# Reading a binding surface on DNA polymerase V, swap by swap

The surface in question is a stretch of β-strands, rich in aromatic and aliphatic side chains and bordered by loops. It belongs to the autoproteolytic subunit of bacterial DNA polymerase V, an error-prone translesion polymerase. A 63-residue minibinder covers it with two helices and a tail that runs alongside one strand.

Target: MKGDEPMPEPIETPPLMATPAACGFPSPAEQYVDPPLDLNELLVKKPAATYFVRASGDSMIGAGIAPGDILVVDRSLDAFDGAIVIACIDNEFTVKYFRKDEAGIRLEPANPAYPVIRFSGDKELRLFGIVTACIRQFQRHG

Starting binder: PSRKMSEKDMELLEKLMDQLDEAIENGDDEALIMEIQEQMMRIMDPNFERDENGGRPILHLPI

Computed backbone of the complex, before any changes:
């Protein structure tokens, strides 16, 4: 009789056996039919870190974000060069490109009518998440 | 038009962000997480309204 001394593991996520349906084998019928689109599953990867913002300005029109669009924002993501971020500068919120190179960090608009915002350190930049999607609703007449 | 947050609101918001991150990391109750999120949204958007059907609210920030 072998010893019954299982090695306890730190459990940071549910056991793999507890989530086989999410990564399980599709039935033959599923292989031939596209699954239904679930916009929450598509757009909200981490519900606890995700919020939605209505854009009202046009500083990012060159990035495809127009006034009235809904932005999906994820606070769990780290900023990277080229990310679109919600930031707070001088206690005012803004949406801009986050740009980082050897010269430092700057926030860039996607509209030449707006200035580039430059920083000398991380303490003055407050990030409130990365914009991961943009949802635009057109008028419905029928 | 732009809205400049008070330093007091900014400090409270940062404290709530830390509390939210800690609650998520600790695997705390989902109801606590949602309550912290709602408090943050009320600070960020003074016109914040809870969705009557329990859906996800949309913040109106001057951005």
């Amino acid at each position: 009789m072998k010893g019954d001394e299982p090695m306890p593991e730190p459990i940071e996520t549910p056991p793999l056996m507890a989530t086989p349906a999410a990564c399980g084998f599709p039935s033959p019928a599923e292989q031939y039919v596209d699954p239904p689109l679930d916009l929450n599953e598509l757009l909200v990867k981490k519900p606890a870190a995700t919020y939605f913002v209505r854009a009202s300005g046009d500083s990012m029109i060159g990035a495809g974000i127009a006034p009235g669009d809904i932005l999906v924002v994820d606070r769990s993501l780290d900023a990277f060069d080229g990310a679109i971020v919600i930031a707070c500068i001088d206690n005012e919120f803004t949406v801009k490109y986050f740009r980082k190179d050897e010269a430092g960090i700057r926030l860039e608009p996607a509209n030449p009518a707006y200035p580039v915002i430059r920083f000398s350190g991380d303490k003055e930049l407050r990030l409130f998440g990365i914009v991961t999607a943009c949802i635009r609703q057109f008028q419905r007449h029928g | 038009p732009s809205r400049k947050m008070s330093e007091k609101d900014m400090e409270l918001l940062e404290k709530l962000m830390d509390q939210l991150d800690e609650a998520i990391e600790n695997g705390d109750d989902e109801a606590l997480i949602m309550e912290i999120q709602e408090q943050m949204m009320r600070i960020m958007d003074p016109n914040f309204e809870r969705d009557e059907n329990g859906g996800r609210p949309i913040l109106h920030l001057p951005i």

Each trial makes swaps in the parent sequence, the best binder so far, and is compared with it. Every structure, gain, loss and tie here is computed rather than measured.

## 1. What does M10E + L59V + L61A do?

Binder Met10 rests on the target's Cys88, Asn91, Arg126 and Phe128. In the tail, Leu59 touches target Tyr51 and Val53, and Leu61 touches Val53 and Phe93. Predicted affinity is far lower, and no reliable pose emerges. Charging one nonpolar contact while shrinking two others probably removes too much grip.

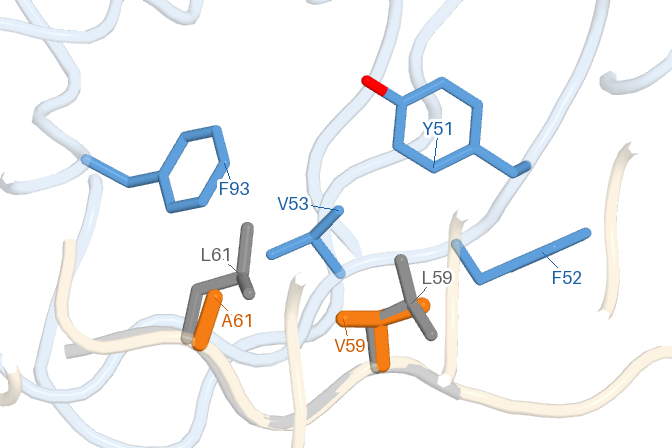
L59V and L61A near target Tyr51, Val53 and Phe93, with old side chains gray, new ones orange and target residues blue. The close-ups each come from a single predicted structure, whose polar contacts are dashed; the discussion ignores those that don't recur across predictions.

## 2. How does M5A + L59N + I63V fare?

Binder Met5 and Ile63 both touch target Phe93, while Leu59 pairs its backbone with target Phe52 and Arg54. The trio is predicted to destabilize the complex severely. Its placement becomes uncertain, perhaps because every swap gives up hydrophobic surface.

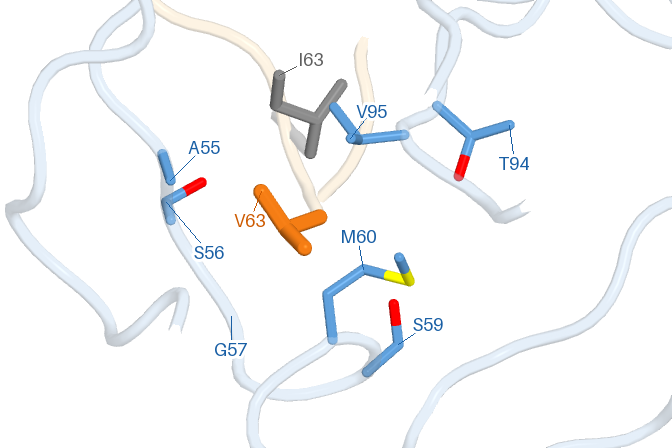
I63V beside target Ser56, Gly57, Thr94 and Val95.

## 3. Does P57R matter?

Binder Pro57 only grazes target Phe52. Computed binding goes down. Arginine adds no real contact, and neighboring binder Arg56 loses its hold on target Pro47, Thr50 and Phe52. Proline's rigid ring may help position that neighbor.

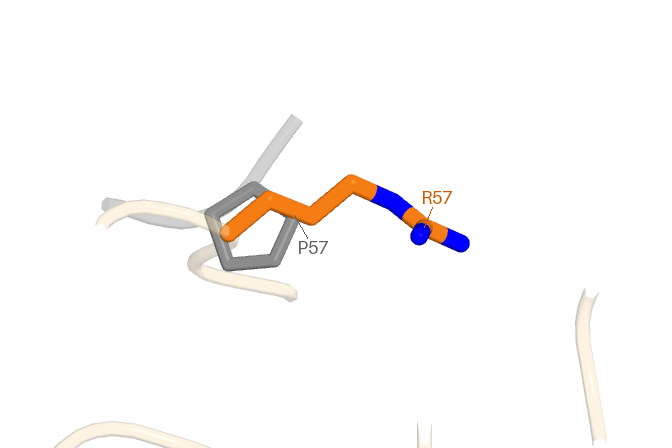
P57R, with no target residue near enough to draw.

## 4. What comes of M41L + P62N + I63L?

Binder Met41 brushes target Tyr51, and Pro62 brushes Ser56 and Phe93. Ile63 sits against target Val53, Phe93, Thr94 and Val95. The variant outperforms in silico and becomes the parent sequence.

Leu41 now packs on Tyr51, Leu63 keeps those nonpolar contacts, and Asn62 stays peripheral. Binder Gln37 adds a hydrogen bond to target Thr50's backbone. Snugger packing around Tyr51 could explain the gain, though no swap is tested alone.

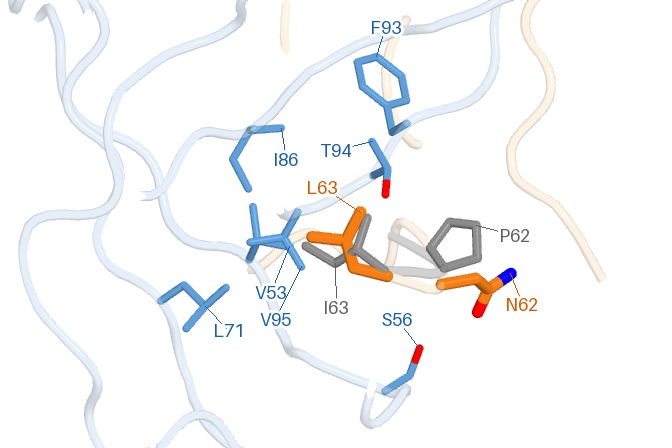
I63L and P62N near target Val53, Ser56, Phe93 and Val95.

## 5. And S2P + P57R + L59I?

Binder Ser2 hydrogen-bonds to target Glu92, while Pro57 and Leu59 lie along the Phe52 strand. The predicted effect is negative. Pro2 loses the hydrogen bond, and Ile59 keeps leucine's contacts. Although Arg57 bonds to Phe52's backbone, binder Arg56 lets go again, making P57R a likely contributor.

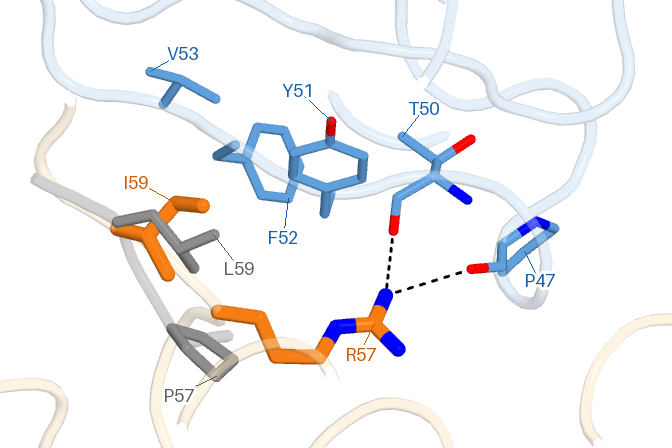
L59I and P57R beside target Pro47, Thr50, Tyr51 and Phe52.

## 6. Where does M40K + L59M + L61E lead?

Binder Met40 leans on target Arg75, and Leu59 and Leu61 share target Val53. Computed binding drops sharply, leaving no trustworthy pose. Lysine near an arginine and glutamate on a greasy patch are both plausible causes.

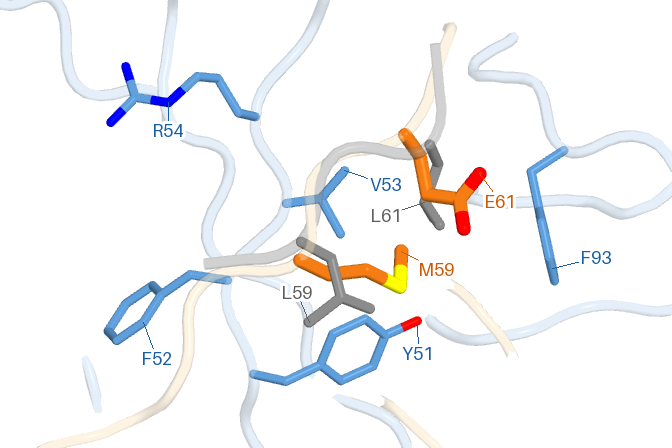
L59M and L61E near target Tyr51, Val53 and Phe93.

## 7. What about S2M + E14F + I24L?

Binder Ser2 contacts target Glu92, Glu14 forms a salt bridge with target Arg126, and Ile24 touches target Ala48. Predicted affinity is essentially unchanged, so the parent sequence stays.

Met2 has no lasting contact, Leu24 keeps Ala48, and Phe14 packs on target Cys88 and Arg126. Binder Asp18 takes over the salt bridge, so gains and losses may cancel.

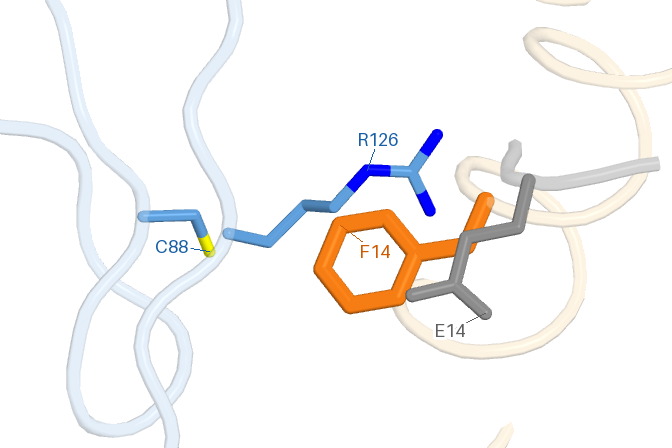
E14F beside target Cys88 and Arg126.

## 8. How does E14D + Q37L + I58W play out?

Binder Glu14 pairs with target Arg126, and Gln37 hydrogen-bonds to the backbone of target Pro47, Ala48 and Thr50. Ile58 lies over target Phe52, Val53 and Arg54. This combination underperforms badly in silico.

Asp14 keeps the salt bridge but loses the packing, and Trp58 shifts to target Phe52 and Ile70. Leu37 reaches target Tyr51 but cannot make glutamine's hydrogen bonds, which may account for part of the loss.

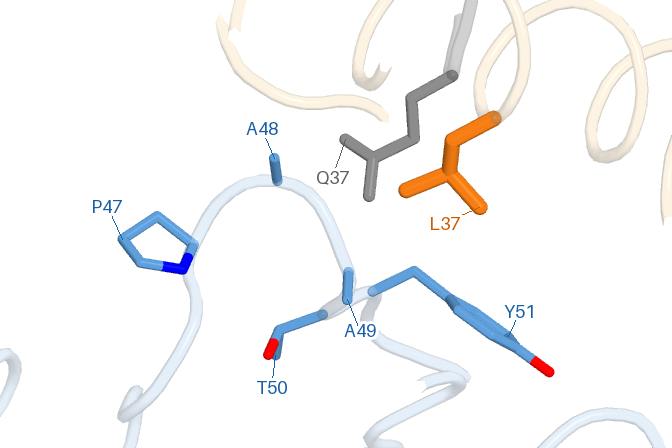
Q37L against target Pro47 through Tyr51.

## 9. What follows from K4R + L20H + D21R?

Binder Lys4 touches target Asn91 and Glu92. Leu20 scarcely reaches target Ala48 and Arg75, and Asp21 forms a salt bridge with Arg75. Together the swaps are predicted to stabilize the complex, and all are carried forward.

Arg4 retains only Glu92. His20 hydrogen-bonds to Arg75 and to Ala48's backbone, while Arg21 pairs with target Asp78. This polar network seems to suit the loops, although the credit cannot be divided.

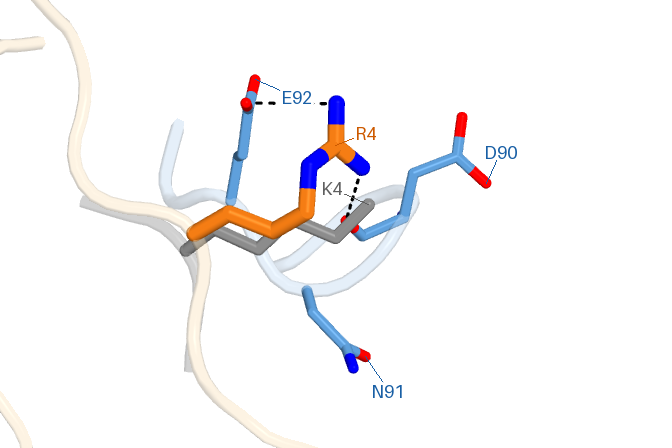
K4R near target Asp90, Asn91 and Glu92.

## 10. What does L59F change?

Binder Leu59 packs between target Tyr51 and Val53. Predicted affinity is lower. Phenylalanine preserves the backbone pairing and the Val53 contact, but both it and binder Met44 lose Tyr51. The ring probably fits this spot less well than leucine.

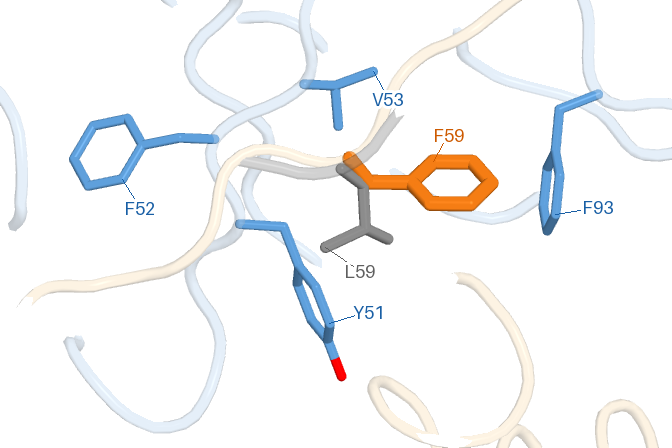
L59F among target Tyr51, Phe52, Val53 and Phe93.

## 11. What happens with H20R + L59M + L63G?

Binder His20 links target Ala48 and Arg75, while Leu59 and Leu63 both press on target Val53. The predicted effect is strongly negative, with no dependable pose. Glycine removes a well-packed side chain and arginine may repel Arg75, so there is more than one suspect.

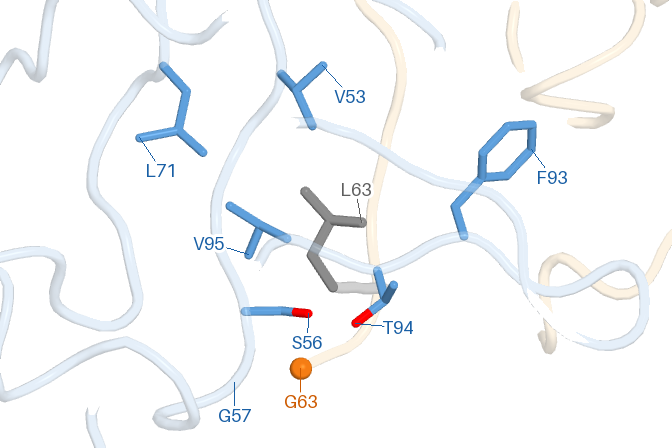
L63G laid onto the earlier design's pose, near target Val53, Phe93, Thr94 and Val95.

## 12. How does H20K compare?

Binder His20 both stacks against target Arg75 and hydrogen-bonds to it. Computed binding goes down steeply. Lysine still bonds to target Ala48's backbone but puts a positive charge beside Arg75, and binder Arg21 loses target Asp78. Repulsion is the likely cause, which a largely neutral histidine would avoid.

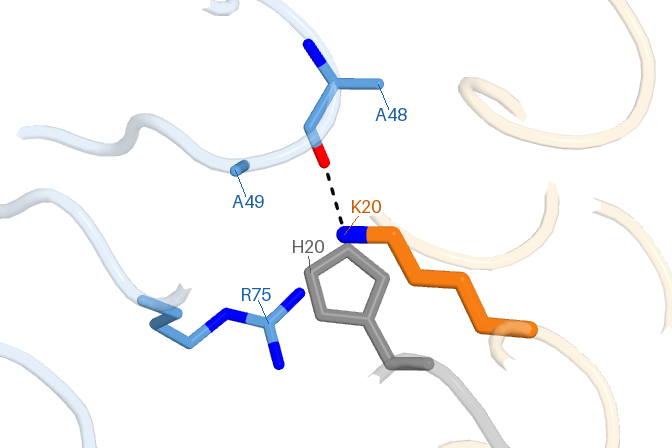
H20K beside target Ala48, Ala49 and Arg75.

## 13. What is the effect of E14L?

Binder Glu14 lies along target Arg126 and pairs with its charge. Predicted affinity is higher, and Leu14 joins the parent sequence.

Leucine packs on target Cys88 and Arg126 and makes a backbone hydrogen bond with the latter. Arginine has a long nonpolar stem, and covering it along with Cys88 appears worth more than glutamate's salt bridge.

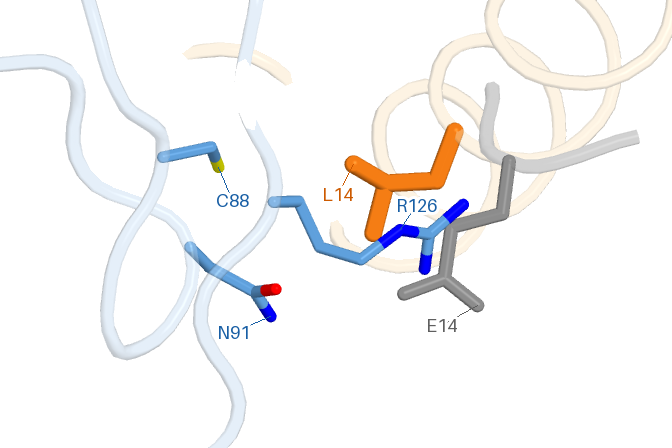
E14L near target Cys88, Asn91 and Arg126.

## 14. Does S2P register on its own?

By now, binder Ser2 has no persistent target contact. The predicted effect is neutral, and the swap is not kept. Proline makes no steady contact either, as might be expected at a loose chain end.

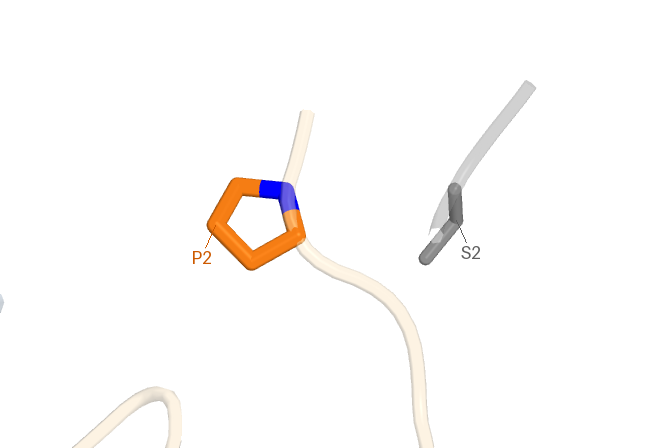
S2P, with the old binder laid onto the new pose and no target residue near enough to draw.

## 15. What does L61V bring?

Binder Leu61 spans target Val53 and Phe93. The swap is predicted to destabilize the complex. Valine reaches only Phe93, while binder Met10 loses Phe93 and Met44 loses target Tyr51. The shorter side chain seems to loosen the surrounding packing too.

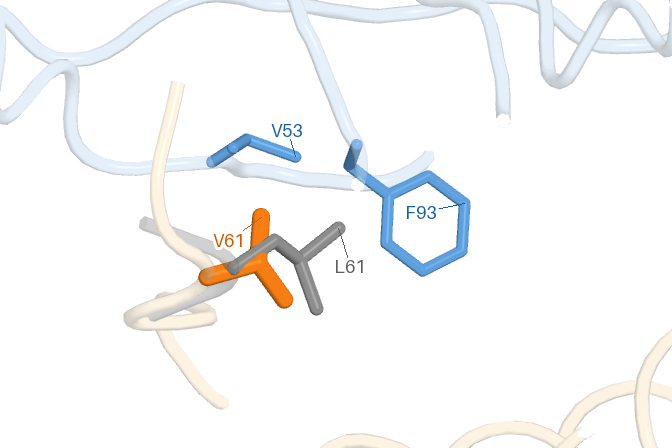
L61V beside target Val53 and Phe93.

## 16. How about I58G?

Binder Ile58 rests on target Arg54 and Ile70. The variant underperforms in silico. Glycine merely skims target Phe52, binder Arg56 loses contacts, and target Arg54's backbone pairs with binder Leu61 and Leu63 instead of Leu59. Isoleucine may help hold the tail in register.

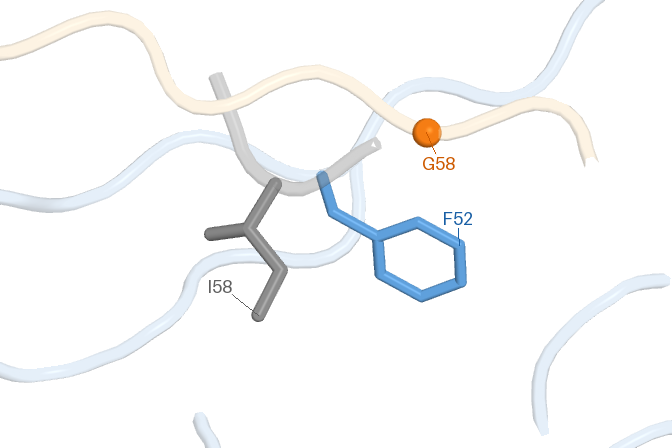
I58G near target Phe52, with the old binder laid onto the new pose.

## 17. Does I33L make a difference?

Binder Ile33 touches target Ala48. Computed binding holds about level, and the parent sequence stands. Leucine makes the same contact, suggesting that either shape serves.

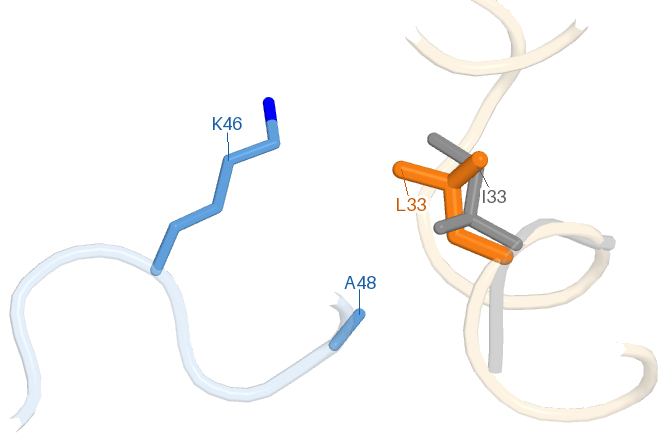
I33L near target Lys46 and Ala48.

## 18. What does I24M + Q37L + P57R yield?

Binder Ile24 now touches target Ser76, Gln37 bonds to the backbone around target Ala48, and Pro57 grazes target Phe52. Predicted affinity falls. Met24 and Leu37 both reach target Ala49, and Arg57 remains marginal. Gln37's hydrogen bonds vanish, a plausible cost, though P57R was also unfavorable alone.

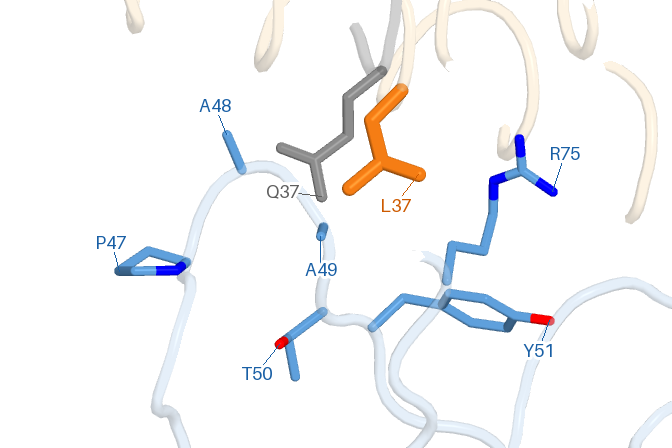
Q37L near target Pro47 through Tyr51 and Arg75.

## 19. And M5L + Q37L + P57R?

Binder Met5 has no steady contact at this point, while Gln37 grips the target's Ala48 loop and Pro57 sits by target Phe52. Computed binding goes down. Leu5 engages target Asn91 and Phe93, but Leu37 hardly meets its loop and Arg57 adds little. The new contacts apparently fail to offset the other swaps.

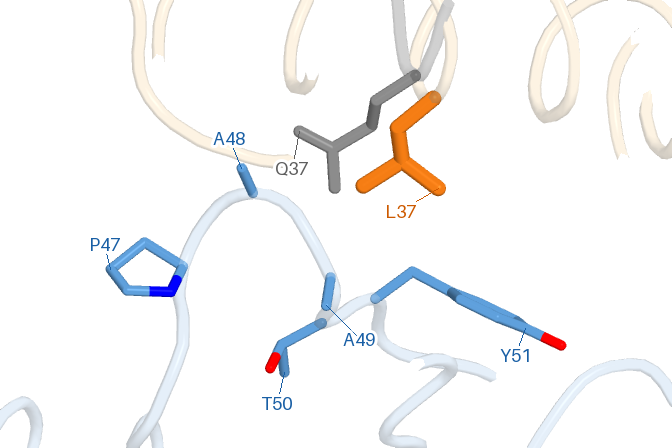
Q37L beside target Pro47, Ala48, Ala49, Thr50 and Tyr51.

## What does this target want?

The best design comes from trial 13 and carries K4R + E14L + L20H + D21R + M41L + P62N + I63L. Its predicted binding is far stronger than the starting binder's, with a confidently modelled interface.

Final binder: PSRRMSEKDMELLLKLMDQHREAIENGDDEALIMEIQEQMLRIMDPNFERDENGGRPILHLNL

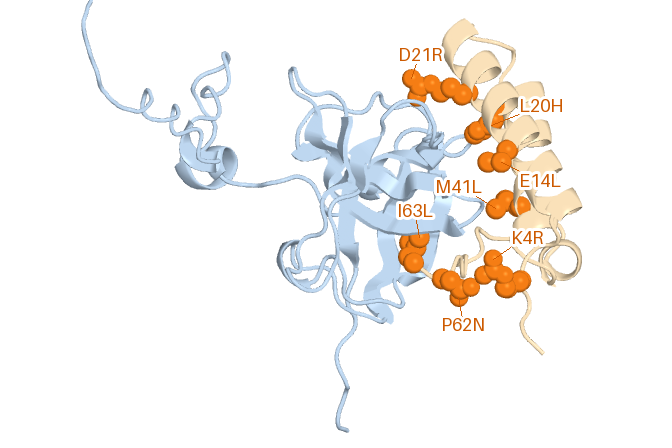
The whole final complex, with the target pale blue, the binder pale orange and side chains changed from the start as orange spheres.

The predictions favor a tail paired with the target's Phe52 to Arg54 strand, with binder leucines at 59, 61 and 63 covering target Tyr51, Val53 and Phe93. Binder Pro57 and Ile58 appear to steady it. From the helices, binder Met10, Leu14, Met17, Met40, Leu41 and Met44 spread nonpolar contact over target Tyr51, Cys88, Phe93, Arg126 and Phe128.

At the loops, the models favor polar partners: binder Gln37 and Arg56 for the backbone around target Pro47, His20 for target Ala48 and Arg75, and Arg21 for target Asp78. Binder positions 2 and 33 tolerate the swaps tried.

The predictions argue against positive charge at binder position 20, arginine at 57, glycine at 58, phenylalanine at 59 and a shorter side chain at 61. Leucine at 37 also looks unfavorable, though it is only tested alongside other swaps.